The target is a cell wall hydrolase from Eubacteriales.

Target sequence: MRYELTAEERDTVERVVMAEAGGESYEGQVLVAQCILNAAEKLGQQPSEAVVTLRYAKGRPEPTQSVRDAVAAVFDRGETITDEPILYFYAPARTTSEWHESQIFVIEVGGHRFFAERSTQ

Starting minibinder sequence: EKKYKVYVEVGKDDDEYVFIAPLYDDNGDVVMMFQGSVEDNGNIEEMLKDMREEMKELEELLEKYGLSKEEIEEIADEVKEKLKELMEQ

None of these binders has been made or tested, and all structures and binding effects are computed predictions.

The first candidate, D29Y with M32Q, is predicted to bind far more weakly than the starting design, which remains the incumbent. Originally, the binder's loop residue Asp29 lies near the like-charged target Glu117, and Met32 in its third strand packs against target Thr53. Removing a repulsion might be expected to help, but the candidate has no reliable bound structure, so neither mutation can be singled out.

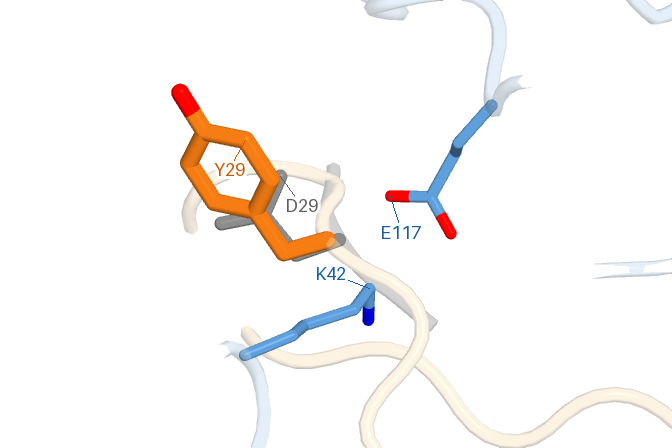
D29Y near target Lys42 and Glu117, overlaid on the earlier pose, with the old side chain gray, the new one orange and target residues blue. The close-ups each come from a single predicted structure, whose polar contacts are dashed; a bond that most other predictions lack is treated as absent in the text.

Swapping in G28A and L58M gives a much weaker predicted binder. The incumbent's Gly28 hydrogen-bonds through its backbone to target Thr120, and Leu58 in its helix rests against target Arg55. The candidate's placement is uncertain. Glycine permits backbone angles that alanine disfavors, so the loop may be strained.

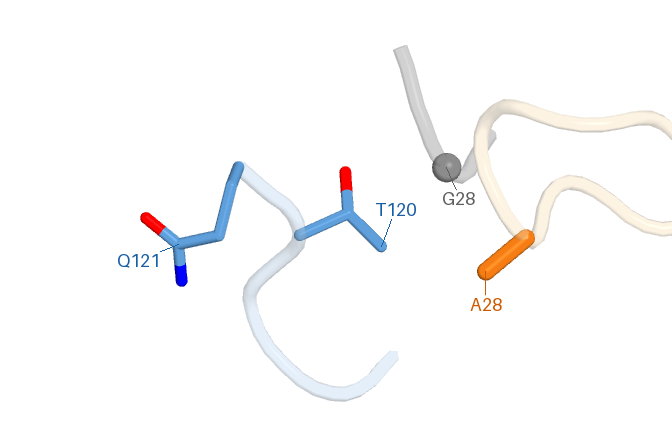
G28A beside target Thr120 and Gln121.

For P22V with Y24W, the computed binding call is sharply weakened. Both positions lie in the binder's second strand and meet target Trp99, Pro22 by packing and Tyr24 by a hydrogen bond. No dependable complex emerges, possibly because the mutations reshape the surface that holds this indole ring.

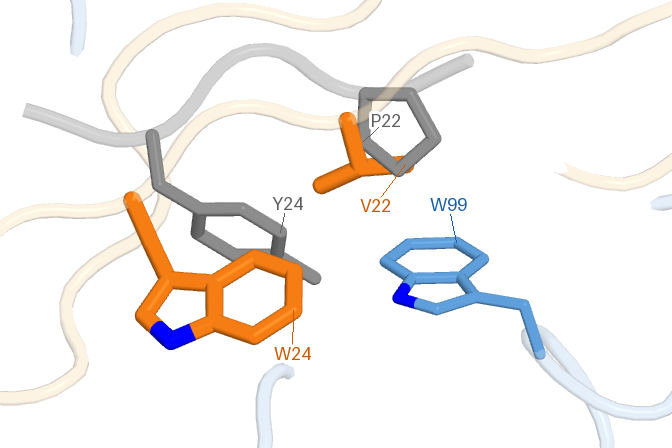
Y24W and P22V around target Trp99.

The model suggests that Y7W with E9W leaves affinity far lower. In the incumbent's first strand, Tyr7 packs on target Trp99, while Glu9 hydrogen-bonds to target Ser97 and the backbone of Glu98 and Trp99. The candidate cannot be placed with confidence. Tryptophan cannot accept hydrogen bonds as a carboxylate does, and the larger rings may crowd the site.

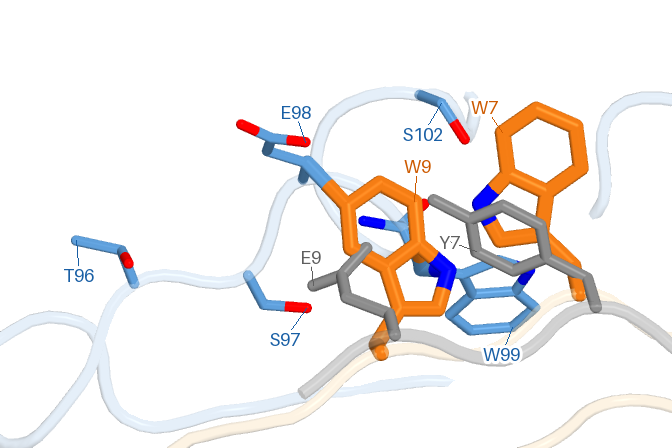
E9W and Y7W beside target Ser97, Glu98 and Trp99.

In the computational screen, Q35V with L58H is predicted to strengthen binding greatly. Val35, in the binder's third strand, gives up the hydrogen bonds of Gln35 to target Arg55 but keeps the packing. His58 only grazes target Val52 and Arg55. Binder Tyr24 gains packing on target Thr120, and the backbones of binder Asn27 and Gly28 form new hydrogen bonds to target Ser119 and Thr120, although binder Val30 stops packing on target Glu117. Valine's preference for strands may help, but the local contacts do not explain the gain. This candidate becomes the incumbent, and both mutations carry forward.

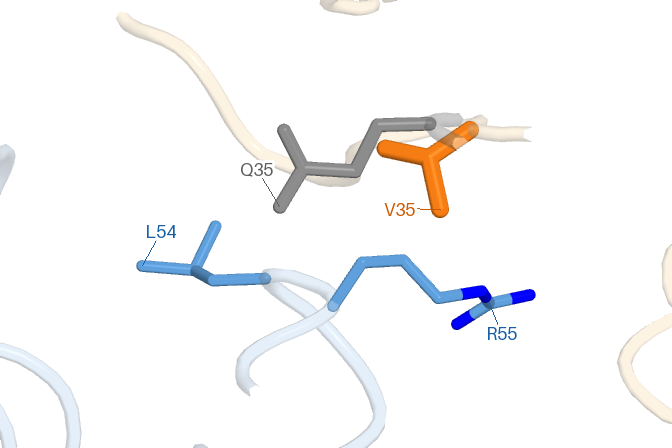
Q35V beside target Leu54 and Arg55.

The I20Y and D26P variant is predicted to be a far weaker binder than the new incumbent. Ile20, in the binder's second strand, packs on target Trp99, whereas Tyr20 makes no lasting contact. Loop position 26 stays clear of the target before and after. Binder Glu54 gains packing on target Arg55, while binder Asp13 loses its packing on target Arg94. Tyrosine may fit poorly beside Trp99, though proline could also distort the loop.

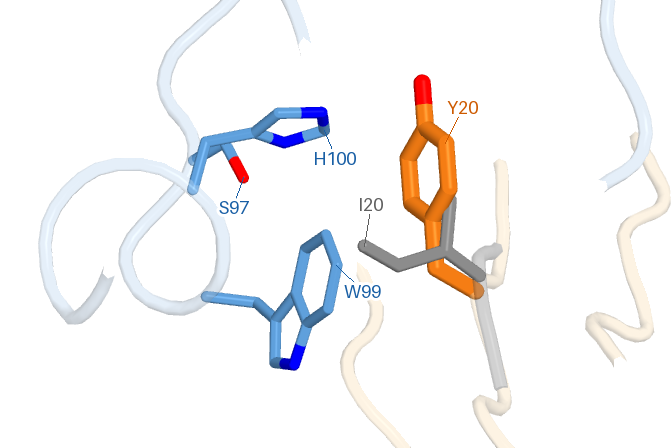
I20Y near target Ser97, Trp99 and His100.

With Y7I and E9W swapped in, the binder ends up much weaker in the prediction. Its Ile7 loses the contact that Tyr7 makes with target Trp99. Its Trp9 still packs on target Glu98 and Trp99, but the hydrogen bonds of Glu9 are gone. New contacts from binder Asp13 to target Thr95 and from binder Met33 to target Arg55 apparently do not compensate.

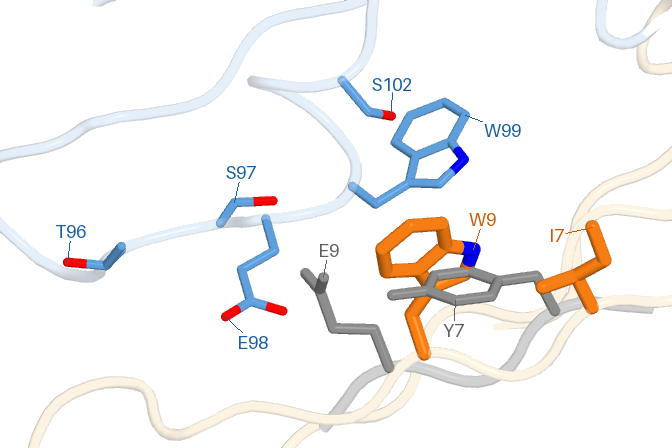
E9W and Y7I near target Ser97, Glu98 and Trp99.

The predicted call for E9D with E54K is a large weakening. The candidate has no trustworthy bound arrangement. Aspartate keeps the charge of binder Glu9 but may be too short for its hydrogen bonds. In the incumbent's helix, Glu54 forms salt bridges with target Arg55 and Lys58, which lysine would be expected to repel.

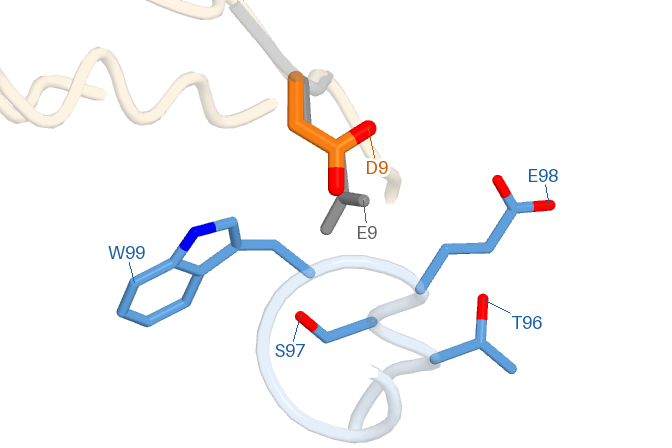
E9D near target Ser97, Glu98 and Trp99, overlaid on the earlier pose.

According to the model, I20E with M32T leaves affinity far below the incumbent's. The original side chains pack on target Trp99 and Thr53, respectively, and the candidate's position is unresolved. Placing a charge against the indole and shortening the methionine could each cost nonpolar contact.

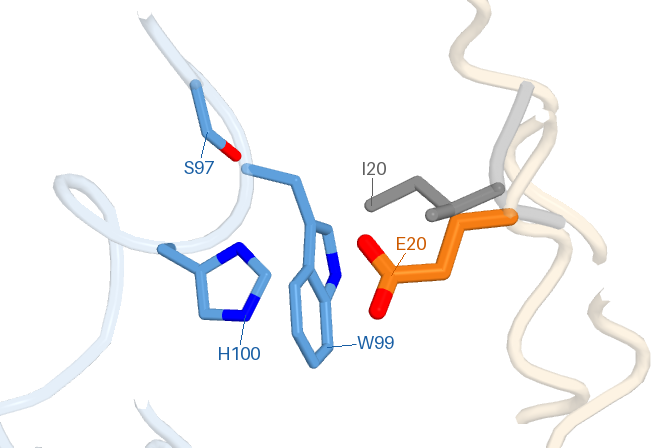
I20E near target Trp99 and His100, overlaid on the earlier pose.

I20M with N27Q is predicted to leave binding about unchanged. Binder Met20 keeps the packing on target Trp99 and also reaches His100. In the binder's loop, Gln27 preserves the hydrogen bond to target Ser119, which uses the binder's backbone and so may depend little on the side chain. Neither mutation is kept.

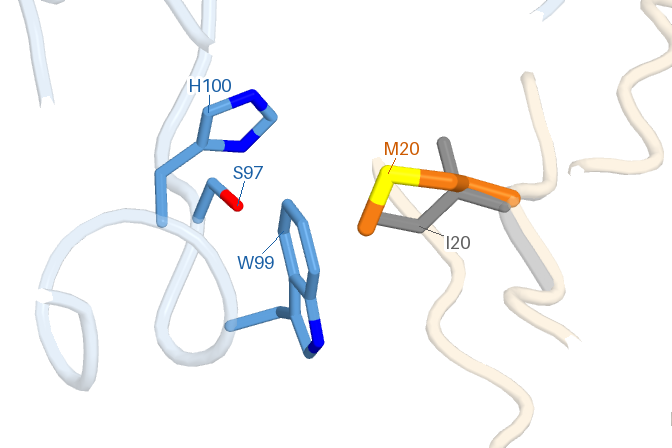
I20M beside target Trp99 and His100.

The D13E and V30F variant is a far weaker predicted binder. Asp13, in the incumbent's first strand, forms a salt bridge with target Arg94, and the backbone of loop residue Val30 hydrogen-bonds to target Lys42 and Glu117. No convincing complex is obtained. Glutamate retains the charge, whereas a bulky phenyl ring could displace the loop.

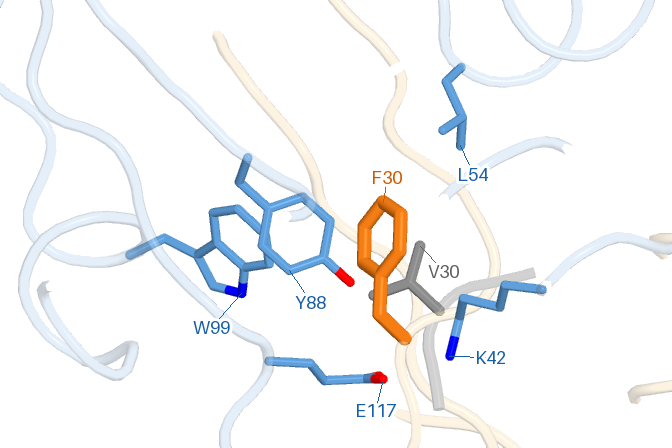
V30F among target Lys42, Leu54, Tyr88, Trp99 and Glu117.

Swap in D14G and Y24K, and predicted binding falls steeply. The incumbent's loop residue Asp14 only brushes target Arg94, but Tyr24 hydrogen-bonds to target Trp99 and packs on Thr120. The candidate's placement is unreliable. Losing the tyrosine seems the likelier cause, although glycine could also loosen the loop.

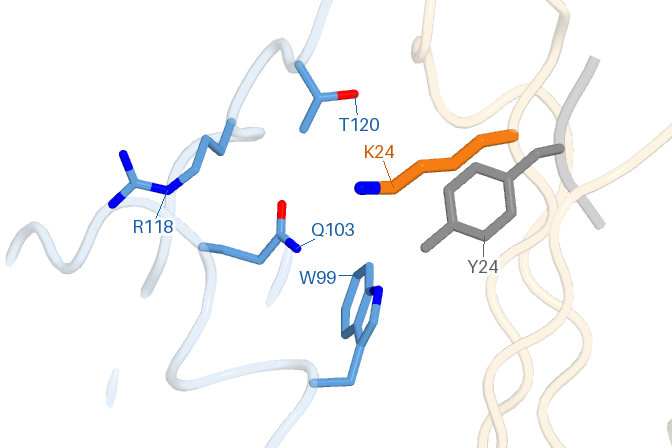
Y24K near target Trp99, Gln103, Arg118 and Thr120.

For E9W with E54M, the computed call is greatly weakened binding. The mutations remove the carboxylates that engage target Ser97 to Trp99 and target Arg55 and Lys58, and no well-defined complex results. Every candidate that replaces binder Glu9 so far fares badly, though always alongside another mutation.

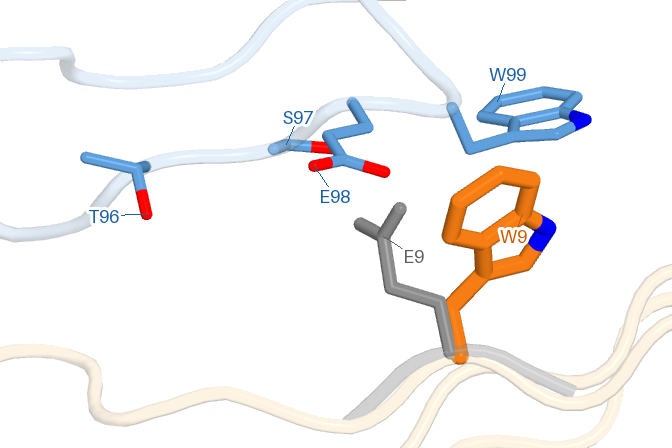
E9W near target Ser97, Glu98 and Trp99, overlaid on the earlier pose.

The model puts the affinity of I20M with Y24W far below the incumbent's. Both binder positions normally contact target Trp99, and the candidate's binding mode is uncertain. Because I20M is tolerated alongside N27Q, suspicion falls on Trp24, which is larger than tyrosine and lacks its hydroxyl.

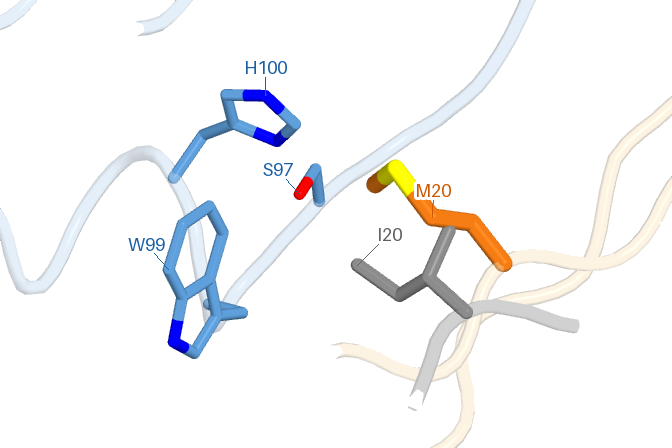
I20M near target Ser97, Trp99 and His100.

The screen predicts that D13E with M51L strengthens binding. Binder Glu13 keeps the salt bridge and packing with target Arg94 and adds packing on Thr95, while binder Asp14 gains a backbone-to-backbone hydrogen bond with Arg94. Position 51, in the binder's helix, has no persistent target contact as either residue. Glutamate's extra reach plausibly helps, although an indirect contribution from Leu51 is possible. The result also points to V30F as the liability in the earlier D13E pairing. This candidate becomes the incumbent, with both mutations retained.

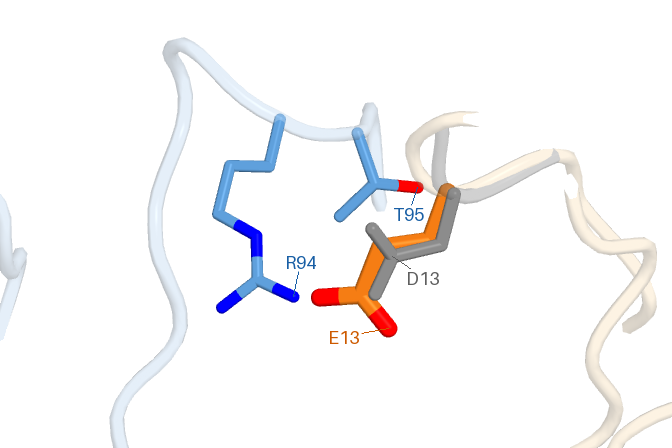
D13E beside target Arg94 and Thr95.

The G11M and M32G variant is predicted to bind more weakly than this incumbent. Met11, in the binder's first strand, adds packing on target Ser97 where glycine has no steady contact, but Gly32 only skims target Thr53 and Leu54, giving up the packing of Met32. Binder Val30 gains packing on target Glu117, and binder Glu57 a salt bridge with target Lys58. However, binder Glu9 stops packing on target Trp99, and the contacts just gained at binder positions 13 and 14 disappear, suggesting that the first strand shifts. Neither mutation is kept.

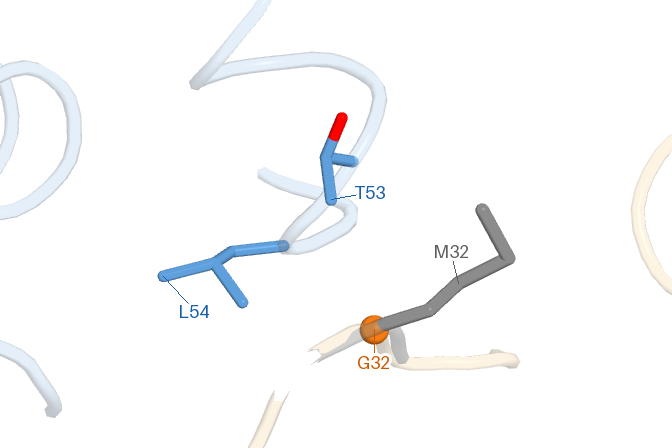
M32G beside target Thr53 and Leu54.

The best design overall carries D13E, Q35V, M51L and L58H. It has a confidently modelled interface and is predicted to bind far more strongly than the starting design.

Final sequence: EKKYKVYVEVGKEDDEYVFIAPLYDDNGDVVMMFVGSVEDNGNIEEMLKDLREEMKEHEELLEKYGLSKEEIEEIADEVKEKLKELMEQ

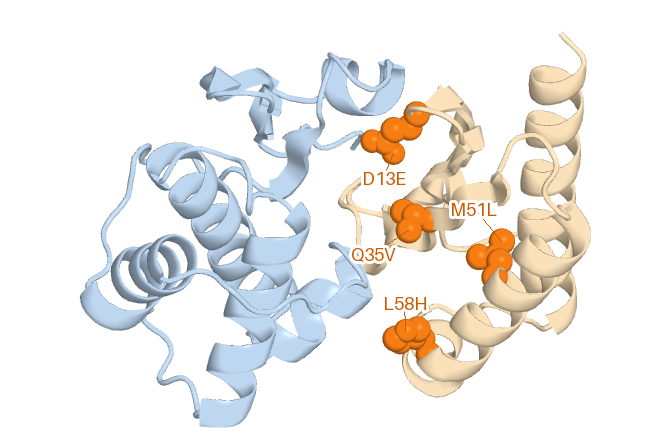
The final complex, with the target pale blue, the binder pale orange and side chains that differ from the start shown as orange spheres.

The predictions favor a binder that surrounds target Trp99 with Tyr7, Pro22, Tyr24, Met33 and a nonpolar isoleucine or methionine at position 20, with Glu9 hydrogen-bonding to target Ser97 and the adjoining backbone. They favor acidic side chains opposite the target's basic ones: Glu13 and Asp14 at Arg94, and Glu54 at Arg55 and Lys58. Binder residues 32 to 35 supply largely nonpolar packing along target Thr53 to Arg55, with a backbone hydrogen bond from Met33 to Thr53. The binder's loop at 27 to 30 works mainly through its backbone, meeting target Lys42, Glu117, Ser119 and Thr120.

Since mutations are tested only in pairs, the cautions are inferences. The predictions disfavor larger aromatic rings or new charges around target Trp99, added bulk at binder positions 28 to 30, replacement of Met32 with a small or polar residue, and loss of the glutamates at binder positions 9 and 54.